A nanobody against a TIR domain, mutation by mutation

The surface this nanobody covers is a patch of helices and loops, rich in arginine and lysine, with aspartates and exposed isoleucines among them. It belongs to a CD-NTase-associated protein 12/Pycsar effector TIR domain-containing protein from Candidatus Curtissbacteria. Every structure and every outcome described here is computed, and none is measured.

Target sequence: MIYITSTIHHSWNRKFNAKLCEALEKRGIKVYLPQRDTIQDKKIIFKQNHRVISRVKAVLAIAINESPNWGVEIGFSYGIGKKVIALTQARHEIPLMAKSMFSEVLEVKDPNNIKEYIDRLVKIIPQDN

Starting nanobody: QVQLQESGGGLVQPGGSLRLSCAASGSTLSNHHAGWYRQVPGKERELVATITYDDDTYFADSARGRFTISRGNAKNTVYLQMNNLKPEDTAVYYCWSQDRANPKIDTWGQGTQVTVSS

Predicted starting complex, target first:
């Protein structure tokens, strides 16, 4: 199972996150998507997301329209030894601290064209034993 | 749209037990988060226990170790087992659900009274 960390403060990210999640799930990847899978209650969100990140194989970071919470989740994931994979349109624009925590970076010209890069993305995601 | 109906409330002595039931109609809860909140008159409604669509559970600190939450076999019922009840557990208990397809909208039952009194 992988955890997607991405901002939900931009409508593009909310829509993209859902589309990417569907594409990954069609390829047999188990995905945790916080906007779908976390109970939307302020008293639960942190506990649930924190517990799930501690259990996943890897974290997929959407390095587009980054938010402070995105950076916090990457820092936590790296700190507990999780593999963090990034998807970006502009590798040079990623904050240095976050970029230094990524084990893999997939740079794509058009994030919306998921068909073009989904095979490459699936190959870099850790598989279950 | 799902509709929720609670049952199993009542009067119980301190240290006693109650089992609350929530029955869904109009739809199943198979793709829903579900749970229990409670409210004392004049206070805000507060979390008691929740269960995710895939059966992971979360409890308020006041409920941890005393209460358990579960789903029925058909996934249209949610149970709250309350053990070692205390007077401070006296409240109206509400069944709650959140559809994963539309997480901005919560669904609430009408509530069931739990009274813990010597």
């Amino acid at each position: 199972m992988i955890y997607i960390t991405s901002t939900i403060h931009h409508s593009w990210n909310r829509k993209f996150n859902a589309k990417l999640c569907e594409a990954l799930e069609k390829r047999g990847i188990k995905v945790y998507l916080p906007q779908r899978d976390t109970i939307q209650d302020k008293k639960i969100i942190f506990k649930q997301n924190h517990r799930v990140i501690s259990r996943v194989k890897a974290v997929l970071a959407i390095a587009i329209n980054e938010s402070p919470n995105w950076g916090v989740e990457i820092g936590f994931s790296y700190g507990i030894g999780k593999k963090v994979i990034a998807l970006t349109q502009a590798r040079h624009e990623i904050p240095l601290m976050a970029k230094s925590m990524f084990s893999e970076v997939l740079e794509v010209k058009d994030p919306n064209n998921i068909k073009e890069y989904i095979d490459r993305l699936v190959k870099i995601i850790p598989q279950d034993n | 749209q799902v509709q929720l109906q609670e049952s199993g409330g009542g009067l119980v002595q301190p240290g006693g037990s109650l089992r609350l039931s929530c029955a869904a109609s109009g739809s199943t809860l198979s793709n829903h988060h579900a749970g229990w909140y409670r409210q004392v008159p004049g206070k805000e409604r507060e979390l008691v226990a929740t269960i995710t669509y895939d059966d992971d559970t979360y409890f308020a600190d006041s409920a941890r170790g005393r209460f358990t939450i579960s789903r029925g076999n058909a996934k249209n019922t949610v149970y709250l087992q309350m053990n070692n009840l205390k007077p401070e557990d006296t409240a109206v208990y509400y069944c709650w659900s959140q559809d994963r397809a539309n997480p901005k909208i919560d669904t609430w039952g009408q509530g069931t009274q739990v009274t813990v009194s010597s």

Residues are numbered sequentially along each chain, with no antibody numbering scheme, and all mutations are in the binder. In the starting model, binder H33, T50 and W96 gather around target I39, while binder L47, T50 and Y58 rest against target I44. Binder D56 forms salt bridges with target R51 and R55, and binder R100 forms one with target D37. The starting nanobody is the initial running best.

What happens with Y53->W and Y58->F, both in CDR2?

Prediction: The variant ranks better and becomes the running best. Binder W53 lies against target D37, as the tyrosine did, and F58 keeps the old contacts with target I44, K47, Q48 and R51. Since the partners are unchanged, they do not explain the gain. A broader ring at 53 or a less polar ring at 58 may fit more comfortably, but neither mutation can be credited alone.

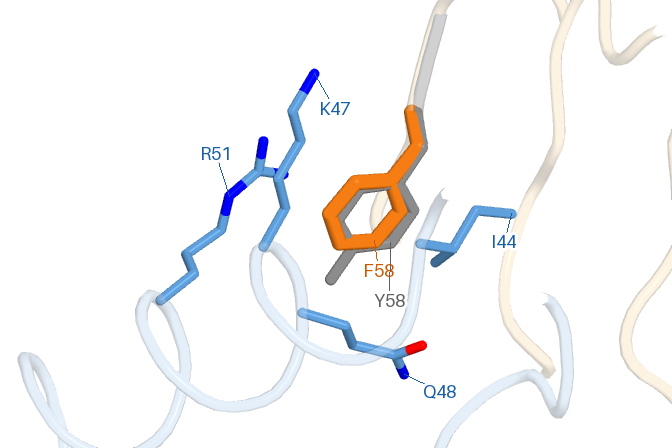
Y58->F beside target I44, K47, Q48 and R51, with the old side chain in gray, the new one in orange and target residues in blue. Each close-up shows one of several predicted models, with close polar atoms joined by dashes; the discussion ignores those that don't recur across predictions.

How does F58->Y fare together with Q98->R in CDR3?

Prediction: Binding is reduced, and the running best stands. Binder Y58 retains target Q48 and R51 but leaves I44 and K47, and binder T50 also slips off I44. Binder R98 still touches target Q40, without the glutamine's hydrogen bond to its backbone. New contacts appear, from binder W53 to target Y32 and in salt bridges from binder D54 and D61 to target K30 and K47, but apparently they do not compensate.

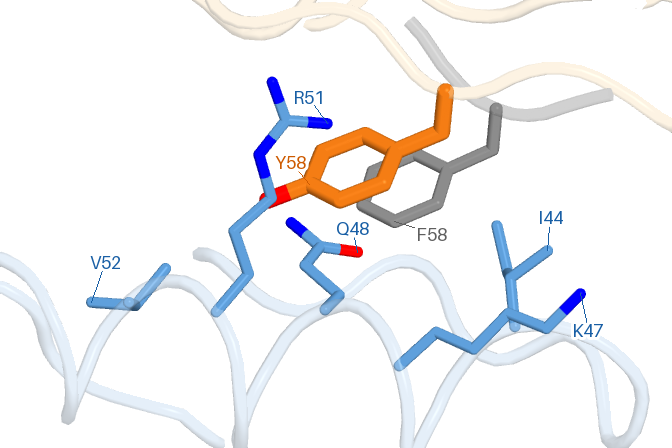
F58->Y with target I44, K47, Q48, R51 and V52.

What does F58->I do on its own?

Prediction: This variant ranks far worse and is dropped. Binder F58 lay across target I44, K47, Q48 and R51, whereas with isoleucine the model finds no reliable placement for the nanobody, so there are no new contacts to read. Both side chains are hydrophobic, which suggests that the reach and flat shape of the ring matter.

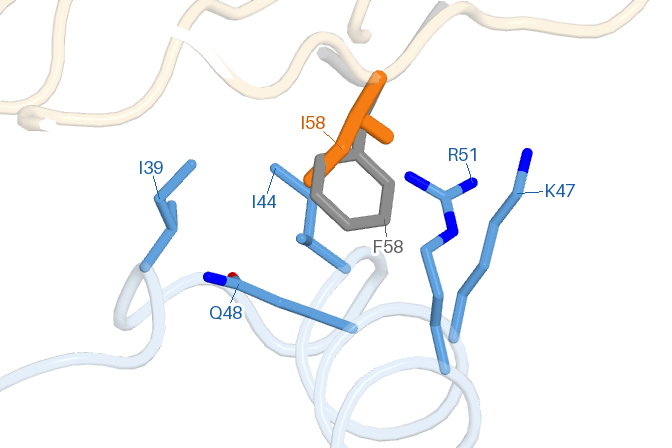
F58->I with target I39, I44, K47, Q48 and R51.

What follows from H33->M in CDR1 combined with F58->H?

Prediction: The pair underperforms by a wide margin in silico and is not kept. Binder H33 had rested on target D37 and I39, and F58 on the patch around target I44, but the mutated complex is too uncertain to interpret. Histidine offers a smaller, more polar ring than phenylalanine, although the loss could come from either position.

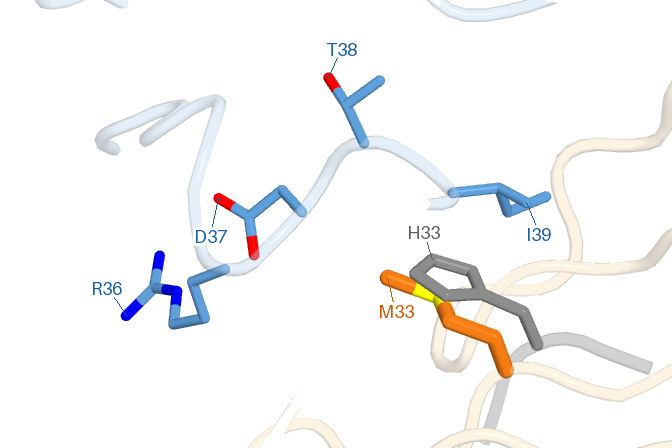
H33->M with target R36, D37, T38 and I39.

How do D56->Q and F58->N compare with the running best?

Prediction: Affinity falls, so neither mutation goes forward. Binder D56 had a salt bridge with target R51, while the neutral Q56 only grazes target R55. Binder N58 trades the ring's broad packing for a hydrogen bond to target K47, and binder T50 loses target I44. Binder H33 gains a hydrogen bond to the backbone of target R36. The added hydrogen bonds seem a poor exchange for a charge pair and a well-covered nonpolar surface.

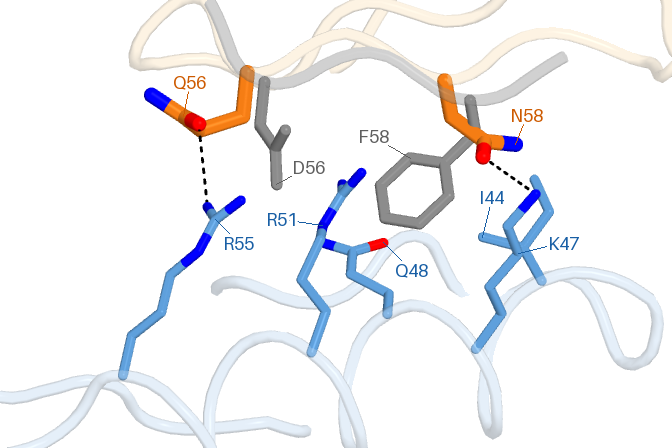
F58->N and D56->Q with target I44, K47, Q48, R51 and R55.

What comes of Q98->N and P103->Y, both in CDR3?

Prediction: Binding is improved, and this variant takes over as the running best. Binder P103 only brushed target Q35 and Q40, but Y103 packs against target Q35 and R36 and hydrogen-bonds to Q35. The shorter N98 gives up the glutamine's hold on target Q40 and finds no lasting partner. The contacts point to the tyrosine as the likelier source of the gain, though the mutations are not tested apart.

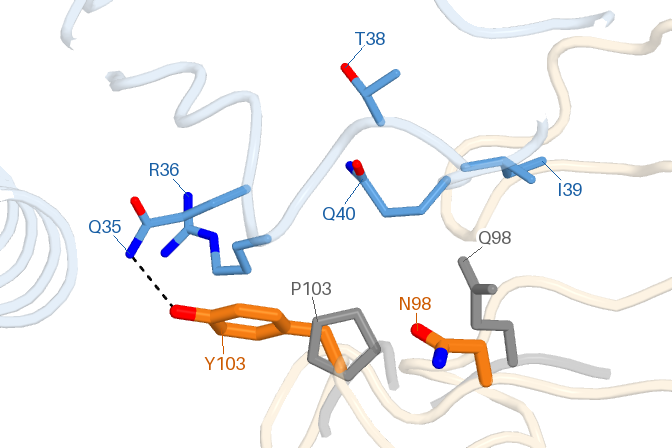
P103->Y and Q98->N with target Q35, R36, T38, I39 and Q40.

What is the effect of H33->N?

Prediction: The ranking is about the same, and the running best keeps H33. Like the histidine in this design, binder N33 hydrogen-bonds to the backbone of target D37 and touches target I39. It no longer packs against D37, at little apparent cost. Asparagine can place a hydrogen-bond donor much as histidine does, which may be why it can stand in.

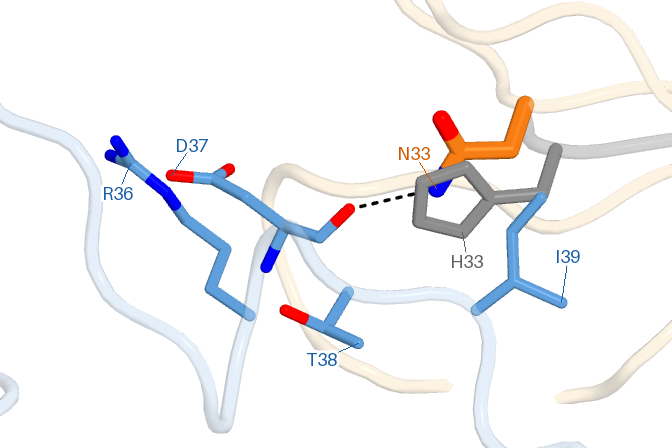
H33->N with target R36, D37, T38 and I39.

What is the effect of H33->M alone?

Prediction: Affinity falls, and H33 stays. Binder M33 keeps contact with target D37 and I39 and adds T38, but its side chain cannot donate the hydrogen bond to the D37 backbone. Read alongside the asparagine result, this suggests that a polar group able to meet the target backbone is worth more here than extra packing.

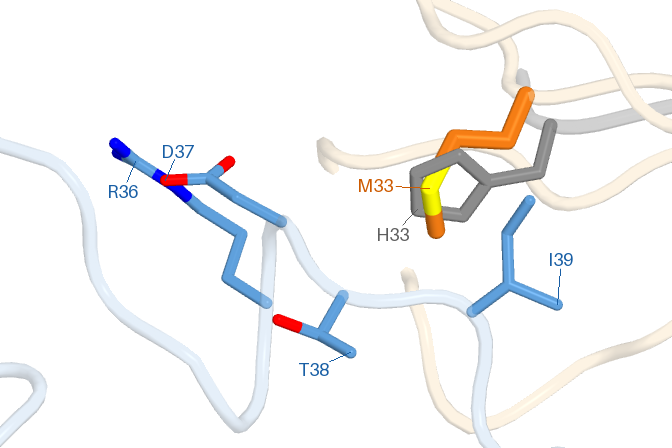
H33->M with target R36, D37, T38 and I39.

Where does F58->L rank?

Prediction: It ranks worse than the running best and is set aside. Binder L58 reaches only target Q48, giving up I44, K47 and R51, and binder T50 loses target I44 as well. As with isoleucine, an aliphatic side chain seems unable to replace a ring that spans the isoleucine and the long stems of the neighboring basic residues.

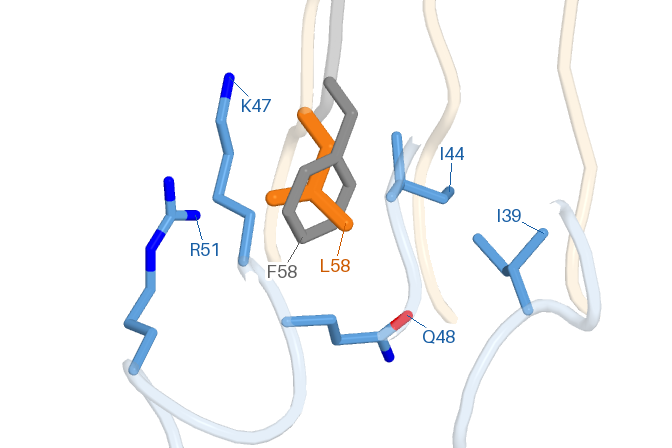
F58->L with target I39, I44, K47, Q48 and R51.

How does the design respond to Y103->R?

Prediction: The variant underperforms in silico, so Y103 is retained. Binder R103 still lies against target R36, but it stops packing on target Q35 and now hydrogen-bonds to that residue's backbone. It also brings a positive charge next to R36. Both the lost ring and charge repulsion are plausible causes.

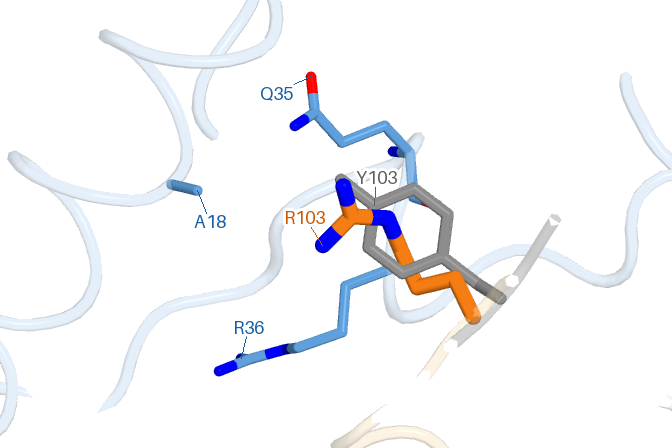
Y103->R with target A18, Q35 and R36.

What happens when W53->F is paired with F58->Y?

Prediction: Binding is sharply reduced, leaving the running best in place. Binder W53 covered target Y32 and D37, while the smaller F53 reaches only D37. Binder Y58 keeps the phenylalanine's partners, and elsewhere binder Y103 loses its packing on target R36. The lost contacts may contribute, but the drop cannot be assigned to either mutation.

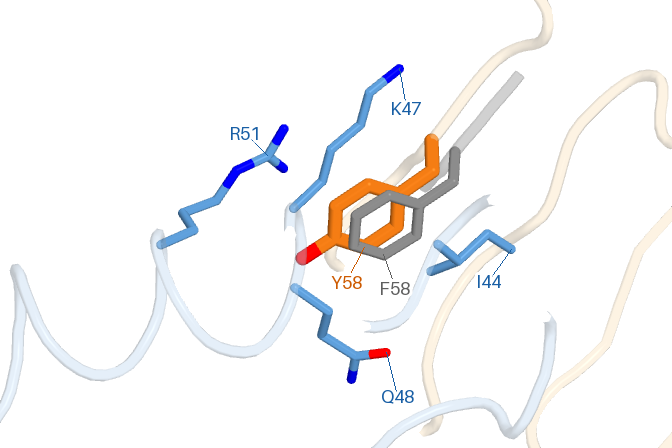
F58->Y with target I44, K47, Q48 and R51.

What does K104->D in CDR3 do?

Prediction: Affinity rises by a large margin, and the variant becomes the running best. Binder K104 had no persistent partner, whereas D104 forms a salt bridge with target R14. Reversing the charge probably helps both by making this pair and by removing a positive group near a basic surface. Binder H33 loses its hydrogen bond to the backbone of target D37, so that particular bond is not indispensable.

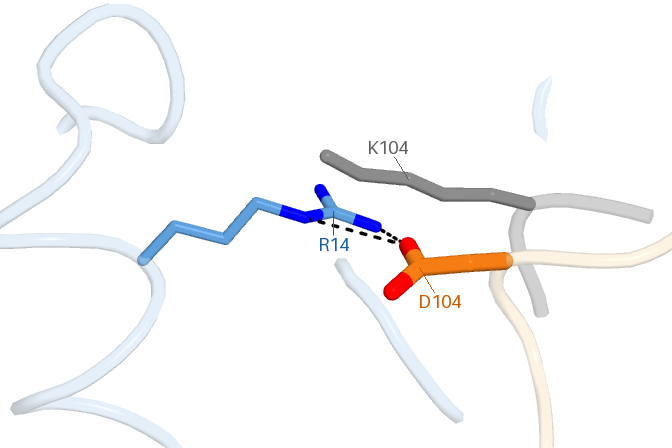
K104->D with target R14.

How do T52->S in CDR2 and D104->E fare together?

Prediction: Binding is essentially unchanged, and the running best keeps T52 and D104. Binder E104 preserves the salt bridge with target R14 and also packs against it. Lacking threonine's methyl group, binder S52 only skims target I39 and Q48, where T52 sat against I39. The salt bridge from binder D54 to target R55 disappears too. Either acid appears workable at 104, although gains and losses may be cancelling.

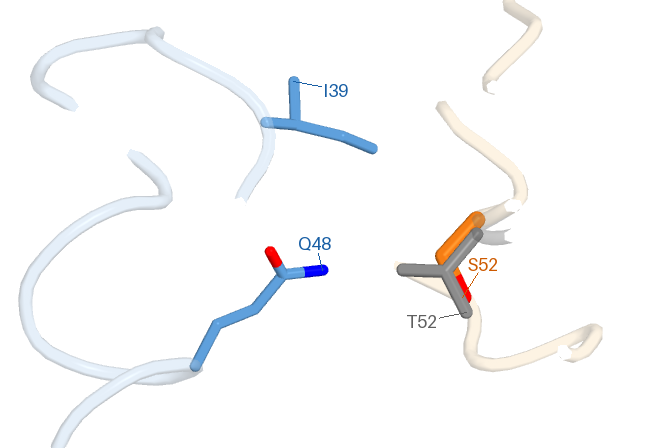
T52->S with target I39 and Q48.

What is the result of Y103->F?

Prediction: The variant ranks far worse and is not adopted. Binder F103 still packs against target Q35 and R36, but without the hydroxyl it loses the hydrogen bond to Q35. The bridge from binder D54 to target R55 also goes, yet the previous variant lost it with no net penalty. That leaves the hydroxyl's hydrogen bond as the likelier explanation.

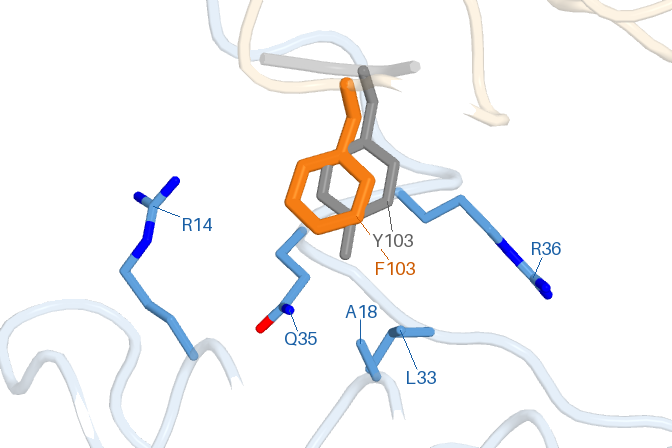
Y103->F with target R14, A18, L33, Q35 and R36.

What do W53->F and F58->Y do now that the binder carries D104?

Prediction: The pair underperforms in silico, and W53 and F58 remain. Binder F53 again misses target Y32. Binder Y58 adds target Q48 and R51 to the phenylalanine's current partners, I44 and K47, and hydrogen-bonds to R51. Meanwhile binder D56 switches its salt bridge from target R51 to R55, binder D54 loses R55, and binder T52 leaves target I39. Extra contacts at one position can evidently come with losses around it.

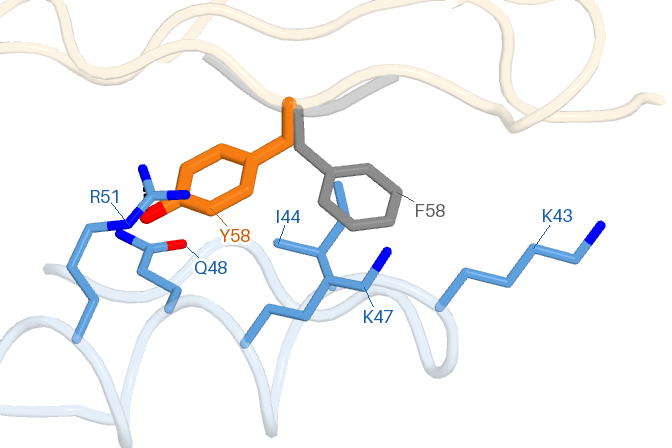
F58->Y with target K43, I44, K47, Q48 and R51.

The best design overall carries Y53->W, Y58->F, Q98->N, P103->Y and K104->D. It ranks far better than the starting nanobody, and its interface is predicted with confidence.

Final nanobody: QVQLQESGGGLVQPGGSLRLSCAASGSTLSNHHAGWYRQVPGKERELVATITWDDDTFFADSARGRFTISRGNAKNTVYLQMNNLKPEDTAVYYCWSNDRANYDIDTWGQGTQVTVSS

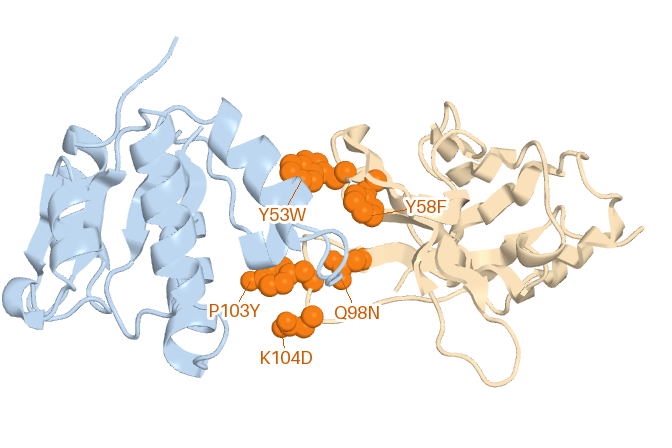
The whole final complex, with the target in pale blue, the binder in pale orange and the side chains that differ from the start as orange spheres.

The predictions favor a binder that covers target I39 and I44 and meets the surrounding arginines with acids. Binder T50, T52 and W96 cover I39, while L47, T50 and F58 cover I44. Phenylalanine is preferred at binder 58, and tryptophan at 53 reaches target Y32 and D37, though it is never tested alone. Binder 103 favors tyrosine, with its ring against target Q35 and R36 and its hydroxyl bonded to Q35. Binder 104 favors an acid facing target R14, and binder D54 and D56 pair with target R55 and R51. At binder 33, histidine or asparagine can hydrogen-bond to the target backbone around R36 and D37. Binder Y37 and R100 engage target D41 and D37 in the final model, but are never varied.

The predictions argue against isoleucine or leucine at binder 58, methionine at 33, phenylalanine or arginine at 103, and lysine at 104. Less directly, since each comes with another mutation, they also discourage tyrosine, histidine or asparagine at 58, phenylalanine at 53 and the loss of the acid at 56.